The target is a pyridoxamine 5'-phosphate oxidase family protein from Propionibacteriales: MAQYGHLTTLDADECRLLLGTRRFGRVGWNSASGVQILPVSYGMVGDTIVFRTMAASPLAELVRPVEVSFQVDDLDDETTTGWSILVHGMSGAPVEQLPANMPAPWAPGDRPLVIGIAADHFAGRSIAAD

The starting binder is a 121-residue nanobody (VHH): EVQLLESGGGLVQPGGSLRLSCAASGFTFSSALMSWVRQAPGKGPEWVSGILTSGGLTYYADSVKGRFTISRDNSKNTLYLQMNSLRAEDTAVYYCAKVTFDSSGELSVYRGQGTLVTVSS

Co-folded model of the target and the binder:
Amino acid sequence: MAQYGHLTTLDADECRLLLGTRRFGRVGWNSASGVQILPVSYGMVGDTIVFRTMAASPLAELVRPVEVSFQVDDLDDETTTGWSILVHGMSGAPVEQLPANMPAPWAPGDRPLVIGIAADHFAGRSIAAD
Amino acid sequence: EVQLLESGGGLVQPGGSLRLSCAASGFTFSSALMSWVRQAPGKGPEWVSGILTSGGLTYYADSVKGRFTISRDNSKNTLYLQMNSLRAEDTAVYYCAKVTFDSSGELSVYRGQGTLVTVSS
Repeated sequence: MAQYGHLTTLDADECRLLLGTRRFGRVGWNSASGVQILPVSYGMVGDTIVFRTMAASPLAELVRPVEVSFQVDDLDDETTTGWSILVHGMSGAPVEQLPANMPAPWAPGDRPLVIGIAADHFAGRSIAAD
Repeated sequence: EVQLLESGGGLVQPGGSLRLSCAASGFTFSSALMSWVRQAPGKGPEWVSGILTSGGLTYYADSVKGRFTISRDNSKNTLYLQMNSLRAEDTAVYYCAKVTFDSSGELSVYRGQGTLVTVSS
């Protein structure tokens, strides 16, 4: 029988902490052309997830209020442990100044458009070895 | 009031090991999100490792993963960092930190005075 890890629910503060330790996530939403899921480099300002994108990107529509999901994880195949966090929230243009330490984009190009996701709910799970 | 006292730092050769301890008081340790932060001379602070309350979940900066192990002993109100395979770039003041968030999600970090780790041949 394969060994199963121990599944644990993460509370909101644990989710907030873990979101602050990563720089890469996925944004999902219902667009006019169907369901979209796209990777972004992000930072956190309080409960707002902030990222930049190009005006030509499908992500550009998120400057308007749209219900979105945002997902981050850190999974280790060798230990079969890790965690995953799903954030539900509303997109829009953030009104506050950007954090000075926003992650550098992984791909080159000008990204003048700033998008924020105001988190409404955190759902986190972890798997640890017994 | 929150009190955090780090110890266990010192001079060690590359490839060596050290175990840092942090004695905590003034709060409910078992329900606290705890972490280690380090600051090398002339550089900004760097997040090293943290330990959550749920299931003892841990996280590590990529630069220390596989070499450092964080742990806590709730019966002794003590946080630990086992540092193995030390490198010169691990030289820093290491701080024990308690992490909290307010109702708007803003981060607050309380840290101790730190303990110096020097890795030098």

The site centers on a target helix where charged Asp13, Glu14 and Arg16 lie beside a largely nonpolar patch of Leu17, Leu18 and Thr21. Nearby target loops contribute Asp11, Arg22 and Asp47, while strands supply Asp74, Trp83 and Ser126.

At the start, the nanobody meets this helix with all three of its binding loops, the CDRs. Its Leu33, Leu52, Tyr59, Val99 and Phe101 gather around target Leu17, and its Thr53 and Ser54 hydrogen-bond to target Glu14. Numbering is sequential along each chain and follows no antibody scheme. All the structures and binding effects described here are computed predictions, not measurements.

## Step 1: E106G

With E106G, the modelled interface improves. This CDR3 position only grazes target Gly46, before and after, but nearby binder Ser104 gains a backbone-to-backbone hydrogen bond with target Asp47. Glycine's flexibility may let the loop settle there, and removing a negative charge near an aspartate could also help. The mutation is carried forward in the running best.

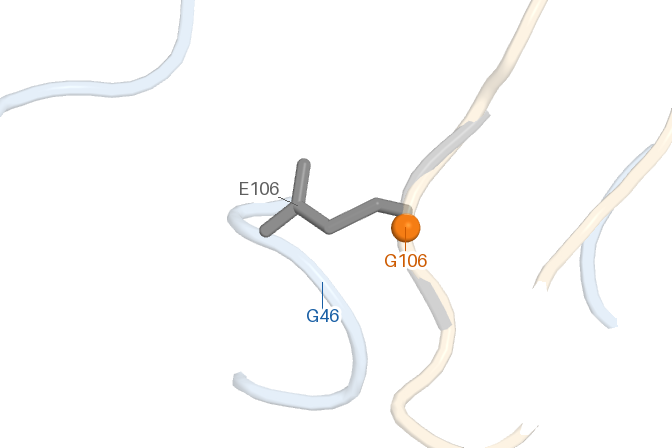
E106G beside target Gly46, with the old side chain in gray, the new residue in orange and the target in blue. Here and below, any dashes link polar atoms that lie close in one sampled model; the text follows the consensus of the predictions, so the two can differ.

## Step 2: F101K+S104H

The CDR3 pair F101K+S104H scores far below the running best. Binder Phe101 had rested against target Asp13, Arg16 and Leu17, while Ser104 bonded to the target backbone at Asp47. The variant cannot be placed reliably on the target. Putting a positive lysine beside Arg16 in place of a nonpolar ring is a plausible cause, though the two mutations cannot be separated.

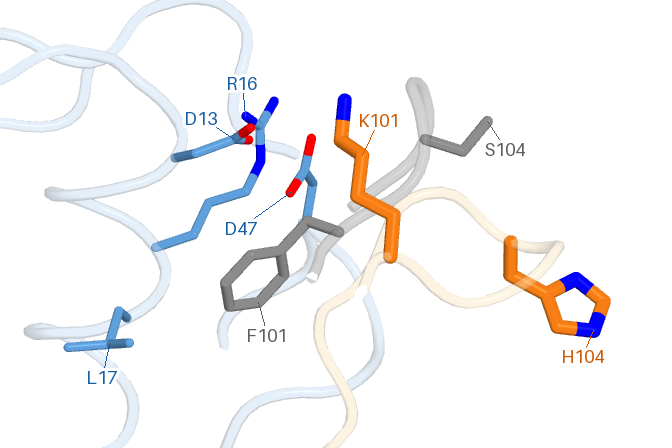
F101K+S104H with target Asp13, Arg16, Leu17 and Asp47.

## Step 3: F101Y

F101Y comes out far behind in the prediction. Tyrosine adds just a hydroxyl to the ring that lay against target Asp13, Arg16 and Leu17, yet no convincing bound arrangement emerges. This spot may have little room for a polar tip, so the binder keeps Phe101.

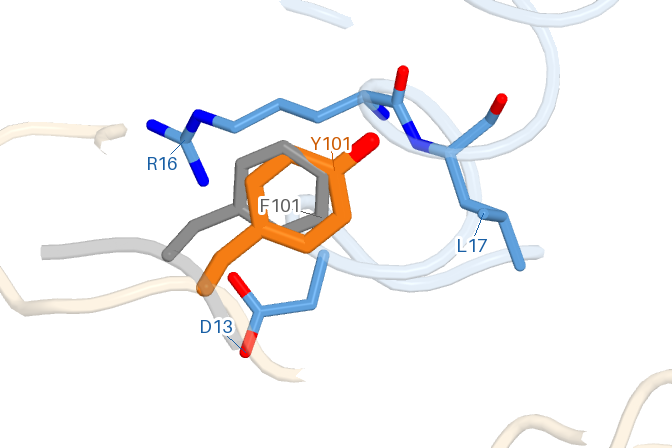
F101Y with target Asp13, Arg16 and Leu17.

## Step 4: L52V

The modelled interface deteriorates sharply with L52V. In CDR2, leucine spans target Glu14, Leu17 and Leu18, whereas the valine variant has no dependable placement. Valine is also nonpolar, but it is shorter and branches closer to the backbone, so it probably cannot fill the same space.

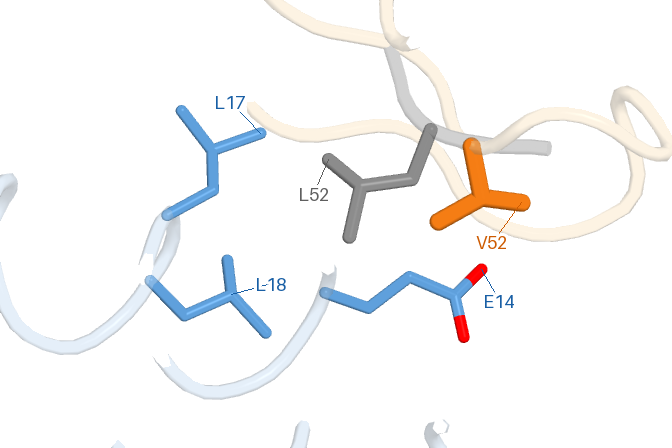
L52V with target Glu14, Leu17 and Leu18.

## Step 5: Y59I

Y59I scores far above the running best and is kept alongside E106G. The CDR2 tyrosine had touched target Leu17, Leu18 and Thr21, while isoleucine leans only on Leu18. A compact aliphatic side chain may suit this leucine patch better than a bulky ring with a hydroxyl, but the contacts alone do not explain so large a gain.

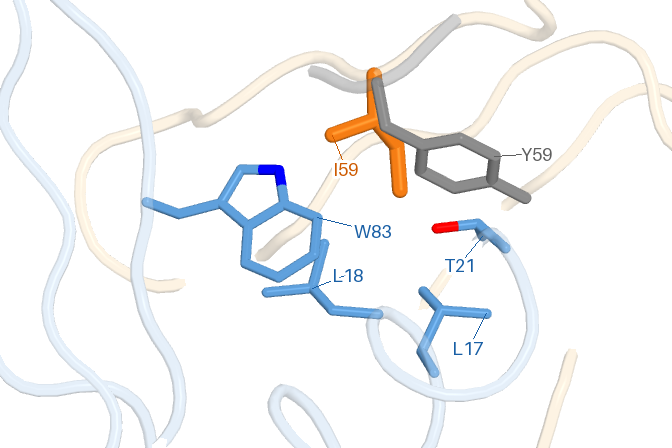
Y59I with target Leu17, Leu18, Thr21 and Trp83.

## Step 6: T53P

T53P falls far behind the new running best in the prediction. Binder Thr53, in CDR2, holds target Glu14 through both side-chain and backbone hydrogen bonds, and with proline the binding geometry becomes uncertain. Proline has no backbone NH to offer a carboxylate and also restricts the loop's shape, either of which could account for the loss.

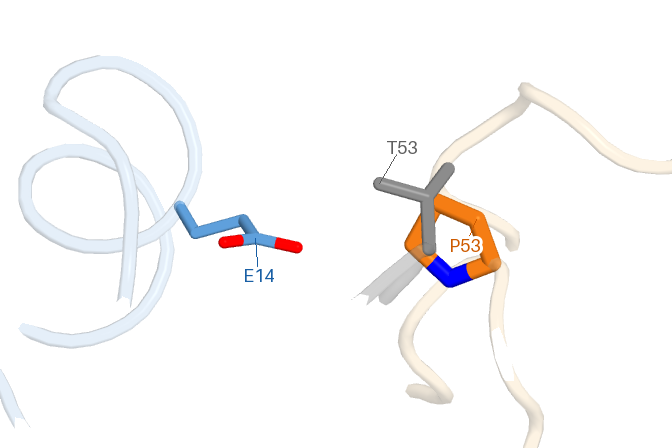
T53P with target Glu14.

## Step 7: G105A

With G105A, the modelled interface deteriorates greatly. The CDR3 glycine brushes target Arg16, Gly46 and Asp47, but alanine makes no lasting contact. Binder Val99 picks up packing against target Leu17, while the backbone bond from binder Ser104 to target Asp47 disappears. The loop may need a conformation at 105 that only glycine adopts easily.

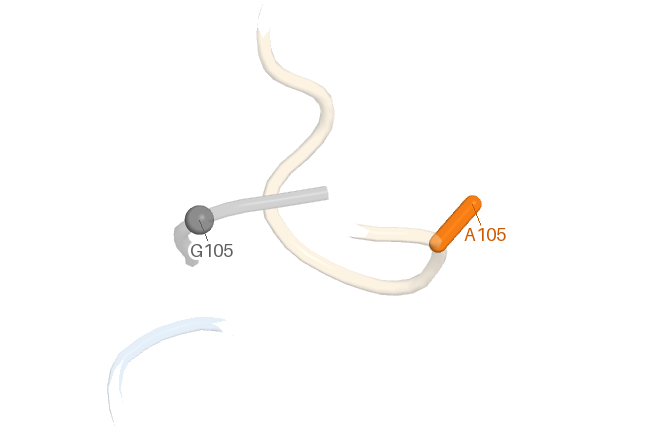
G105A, with the old binder laid onto the new pose and no target residue close enough to draw.

## Step 8: G55I+S103N

Together, G55I+S103N score far below the running best. Both original residues are peripheral: Gly55 in CDR2 skims target Thr8, and Ser103 in CDR3 skims target Arg16 and Asp47. The variant yields no trustworthy complex. A branched residue replacing glycine might strain CDR2, but neither mutation is tested alone.

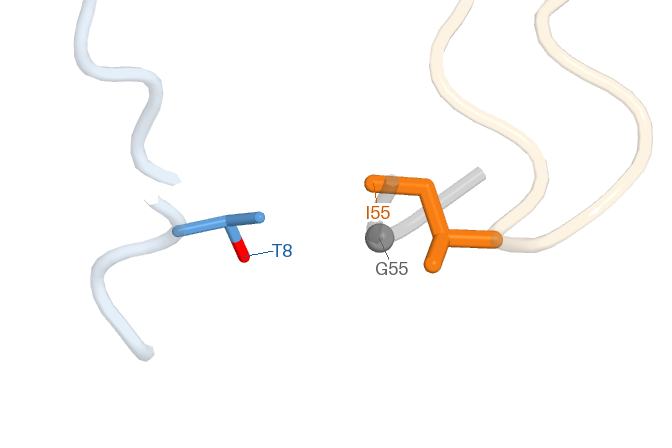
G55I near target Thr8, with the variant laid onto the earlier design's pose.

## Step 9: S35I+T53Y

S35I+T53Y comes out ahead in the prediction. In CDR1, Ser35 hardly reached target Leu17, and isoleucine now presses against it. In CDR2, Tyr53 gives up threonine's side-chain hydrogen bond to target Glu14 but preserves the backbone one. It also lies against target Asp11 and Glu14 and hydrogen-bonds to Asp11.

Extra nonpolar cover for the leucine and a longer reach toward the aspartate could each contribute. Both mutations join E106G and Y59I in the running best.

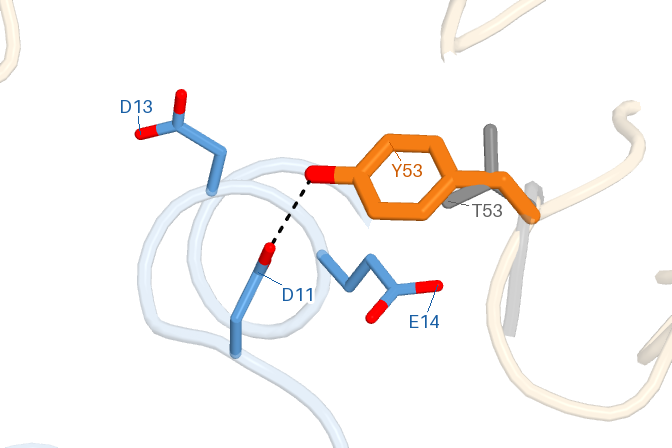
T53Y with target Asp11, Asp13 and Glu14.

## Step 10: L33H

L33H scores far below the updated running best. In CDR1, Leu33 contacts target Asp13, Glu14 and Leu17, whereas histidine retains only Glu14. The effect spreads: binder Ile35 loses target Leu17, and binder Tyr53 loses its packing and hydrogen bond with target Asp11. A flat, polar ring seems unable to support these neighbors as leucine does.

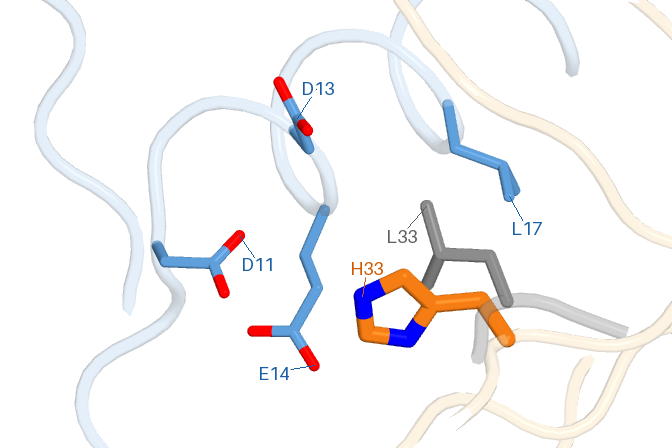
L33H with target Asp11, Asp13, Glu14 and Leu17.

## Step 11: G105D

The modelled interface deteriorates with G105D. Glycine's faint contacts with target Arg16, Gly46 and Asp47 give way to an aspartate with no steady partner, even in the oppositely charged Arg16. As with alanine, binder Ser104 loses its backbone bond to Asp47, which suggests that adding a side chain here disturbs CDR3.

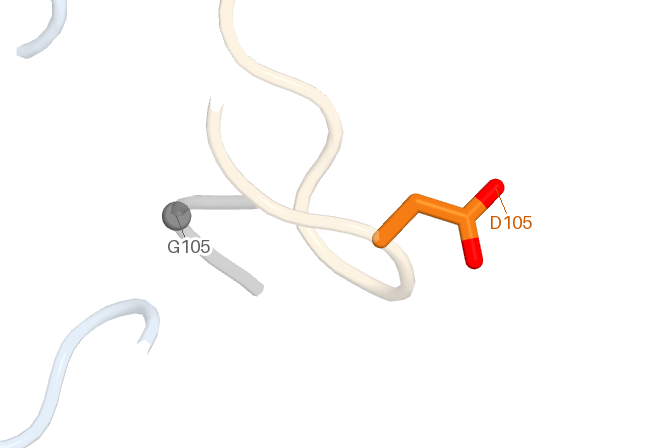
G105D, with the old binder laid onto the new pose and no target residue near enough to show.

## Step 12: L57Q

L57Q comes out about level in the prediction. This CDR2 leucine sits against target Leu18, Trp83 and Ser126. Glutamine keeps Trp83 and Ser126 but lets go of Leu18, while binder Leu52 gains contact with target Leu10. These shifts may offset each other, and the running best retains Leu57.

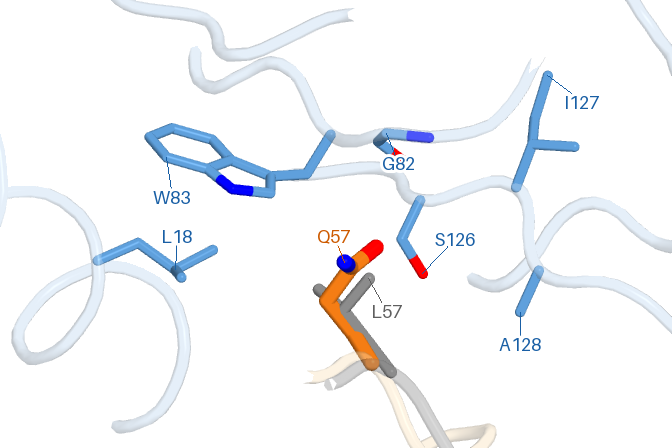
L57Q with target Leu18, Gly82, Trp83, Ser126, Ile127 and Ala128.

## Step 13: L33S

L33S scores below the running best. Where leucine fitted against target Asp13, Glu14 and Leu17, the small serine merely brushes Glu14 and Leu17. Binder Ile35 again loses its packing against target Leu17, as does binder Tyr53 against target Asp11. Leucine's nonpolar bulk appears to help seat this whole region.

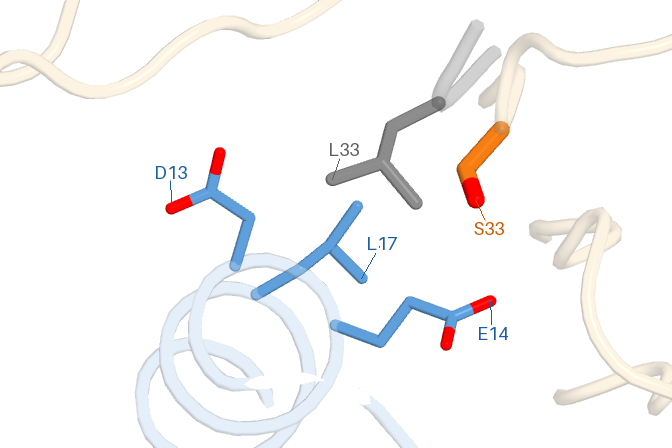
L33S with target Asp13, Glu14 and Leu17.

## Step 14: S103R

S103R leaves the modelled interface essentially unchanged and is not adopted. Like serine, arginine at this CDR3 position makes only glancing contact with target Arg16 and Asp47. No salt bridge to the aspartate appears, so the side chain probably faces mostly into solvent.

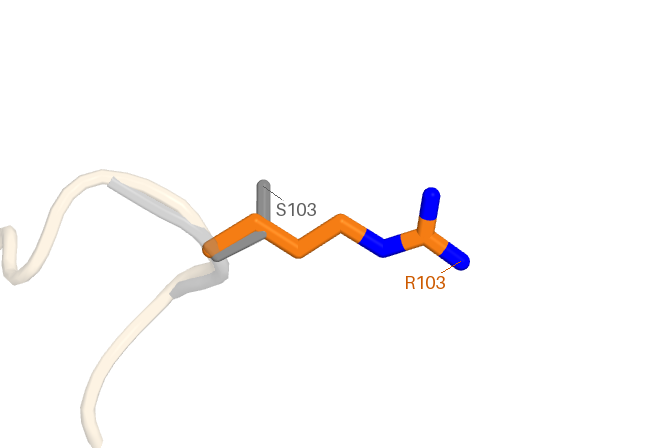
S103R, with no target residue close enough to draw.

## Step 15: L33Y+G55V

The prediction puts L33Y+G55V far behind. Binder Tyr33 holds on to target Glu14 and Leu17 but loses Asp13. Binder Val55 packs against target Thr8 and Leu10, where glycine only skimmed His6, Thr8 and Ala128. Meanwhile, binder Ile35 loses Leu17 and binder Tyr53 loses its hold on Asp11. The resemblance to L33H points toward position 33, though valine may share the responsibility.

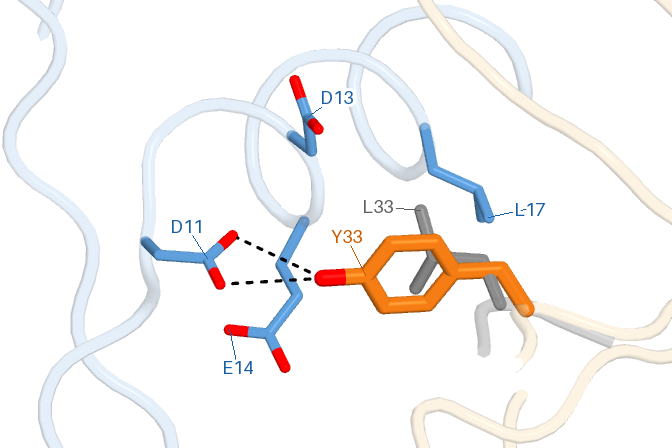
L33Y with target Asp11, Asp13, Glu14 and Leu17.

## Step 16: S104D

S104D scores about the same as the running best, which keeps its serine. The hydrogen bond from this CDR3 residue to target Asp47 survives. Because it links backbone to backbone, it apparently tolerates even a negative side chain here.

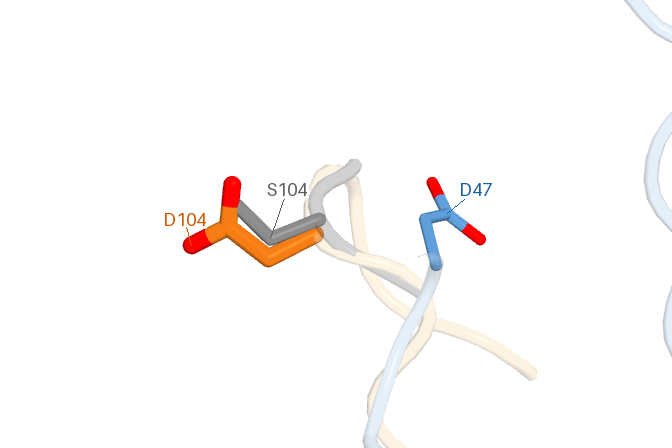
S104D with target Asp47.

## Step 17: L33Y+I59M

With L33Y+I59M, the modelled interface deteriorates severely. Binder Leu33 had covered target Asp13, Glu14 and Leu17, and binder Ile59 had met target Leu18. The variant finds no credible docking position. A bulky ring at 33 is again suspect, but the flexible methionine's share is unknown.

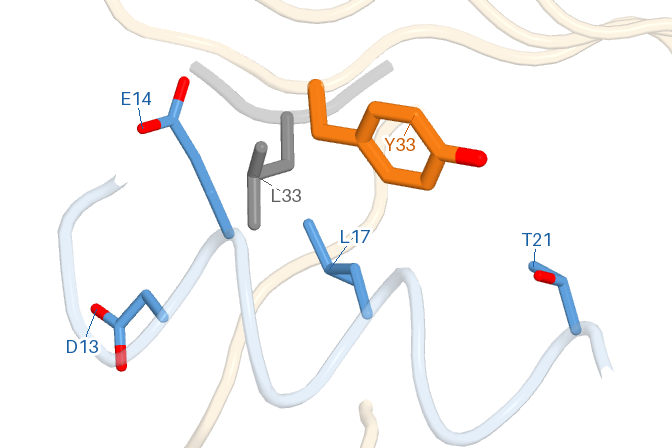
L33Y with target Asp13, Glu14, Leu17 and Thr21.

## What this target wants

The best design overall carries S35I+T53Y+Y59I+E106G and scores far above the start, with a confidently predicted interface: EVQLLESGGGLVQPGGSLRLSCAASGFTFSSALMIWVRQAPGKGPEWVSGILYSGGLTIYADSVKGRFTISRDNSKNTLYLQMNSLRAEDTAVYYCAKVTFDSSGGLSVYRGQGTLVTVSS

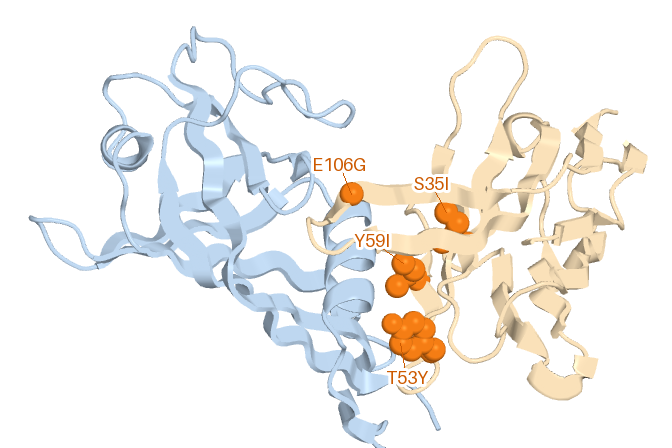
The whole final complex, with the target in pale blue, the binder in pale orange and the side chains that differ from the start as orange spheres.

The predictions favor closely fitted nonpolar side chains over the target helix. Binder Leu33, Ile35, Leu52, Val99 and Phe101 surround target Leu17, while binder Leu52, Leu57 and Ile59 cover target Leu18. Shape seems to matter alongside hydrophobicity, since leucine is strongly preferred to valine at 52, and isoleucine to tyrosine at 59.

Around that core, the favored design hydrogen-bonds to the target's acidic residues. Binder Tyr53 and Ser54 engage Glu14, Tyr53 reaches Asp11, and the backbone at 104 pairs with that of Asp47, apparently helped by glycines at 105 and 106. The nanobody framework contributes too: Trp47 rests on target Thr21, and Asp62 and Lys65 form salt bridges with target Arg22 and Asp74, respectively.

Binder positions 57, 103 and 104 offer some latitude, accepting glutamine, arginine and aspartate, respectively, with little predicted change. The predictions argue against replacing Leu33 with a polar or aromatic residue, shortening Leu52, putting proline at 53, adding a polar tip to Phe101 or giving Gly105 a side chain.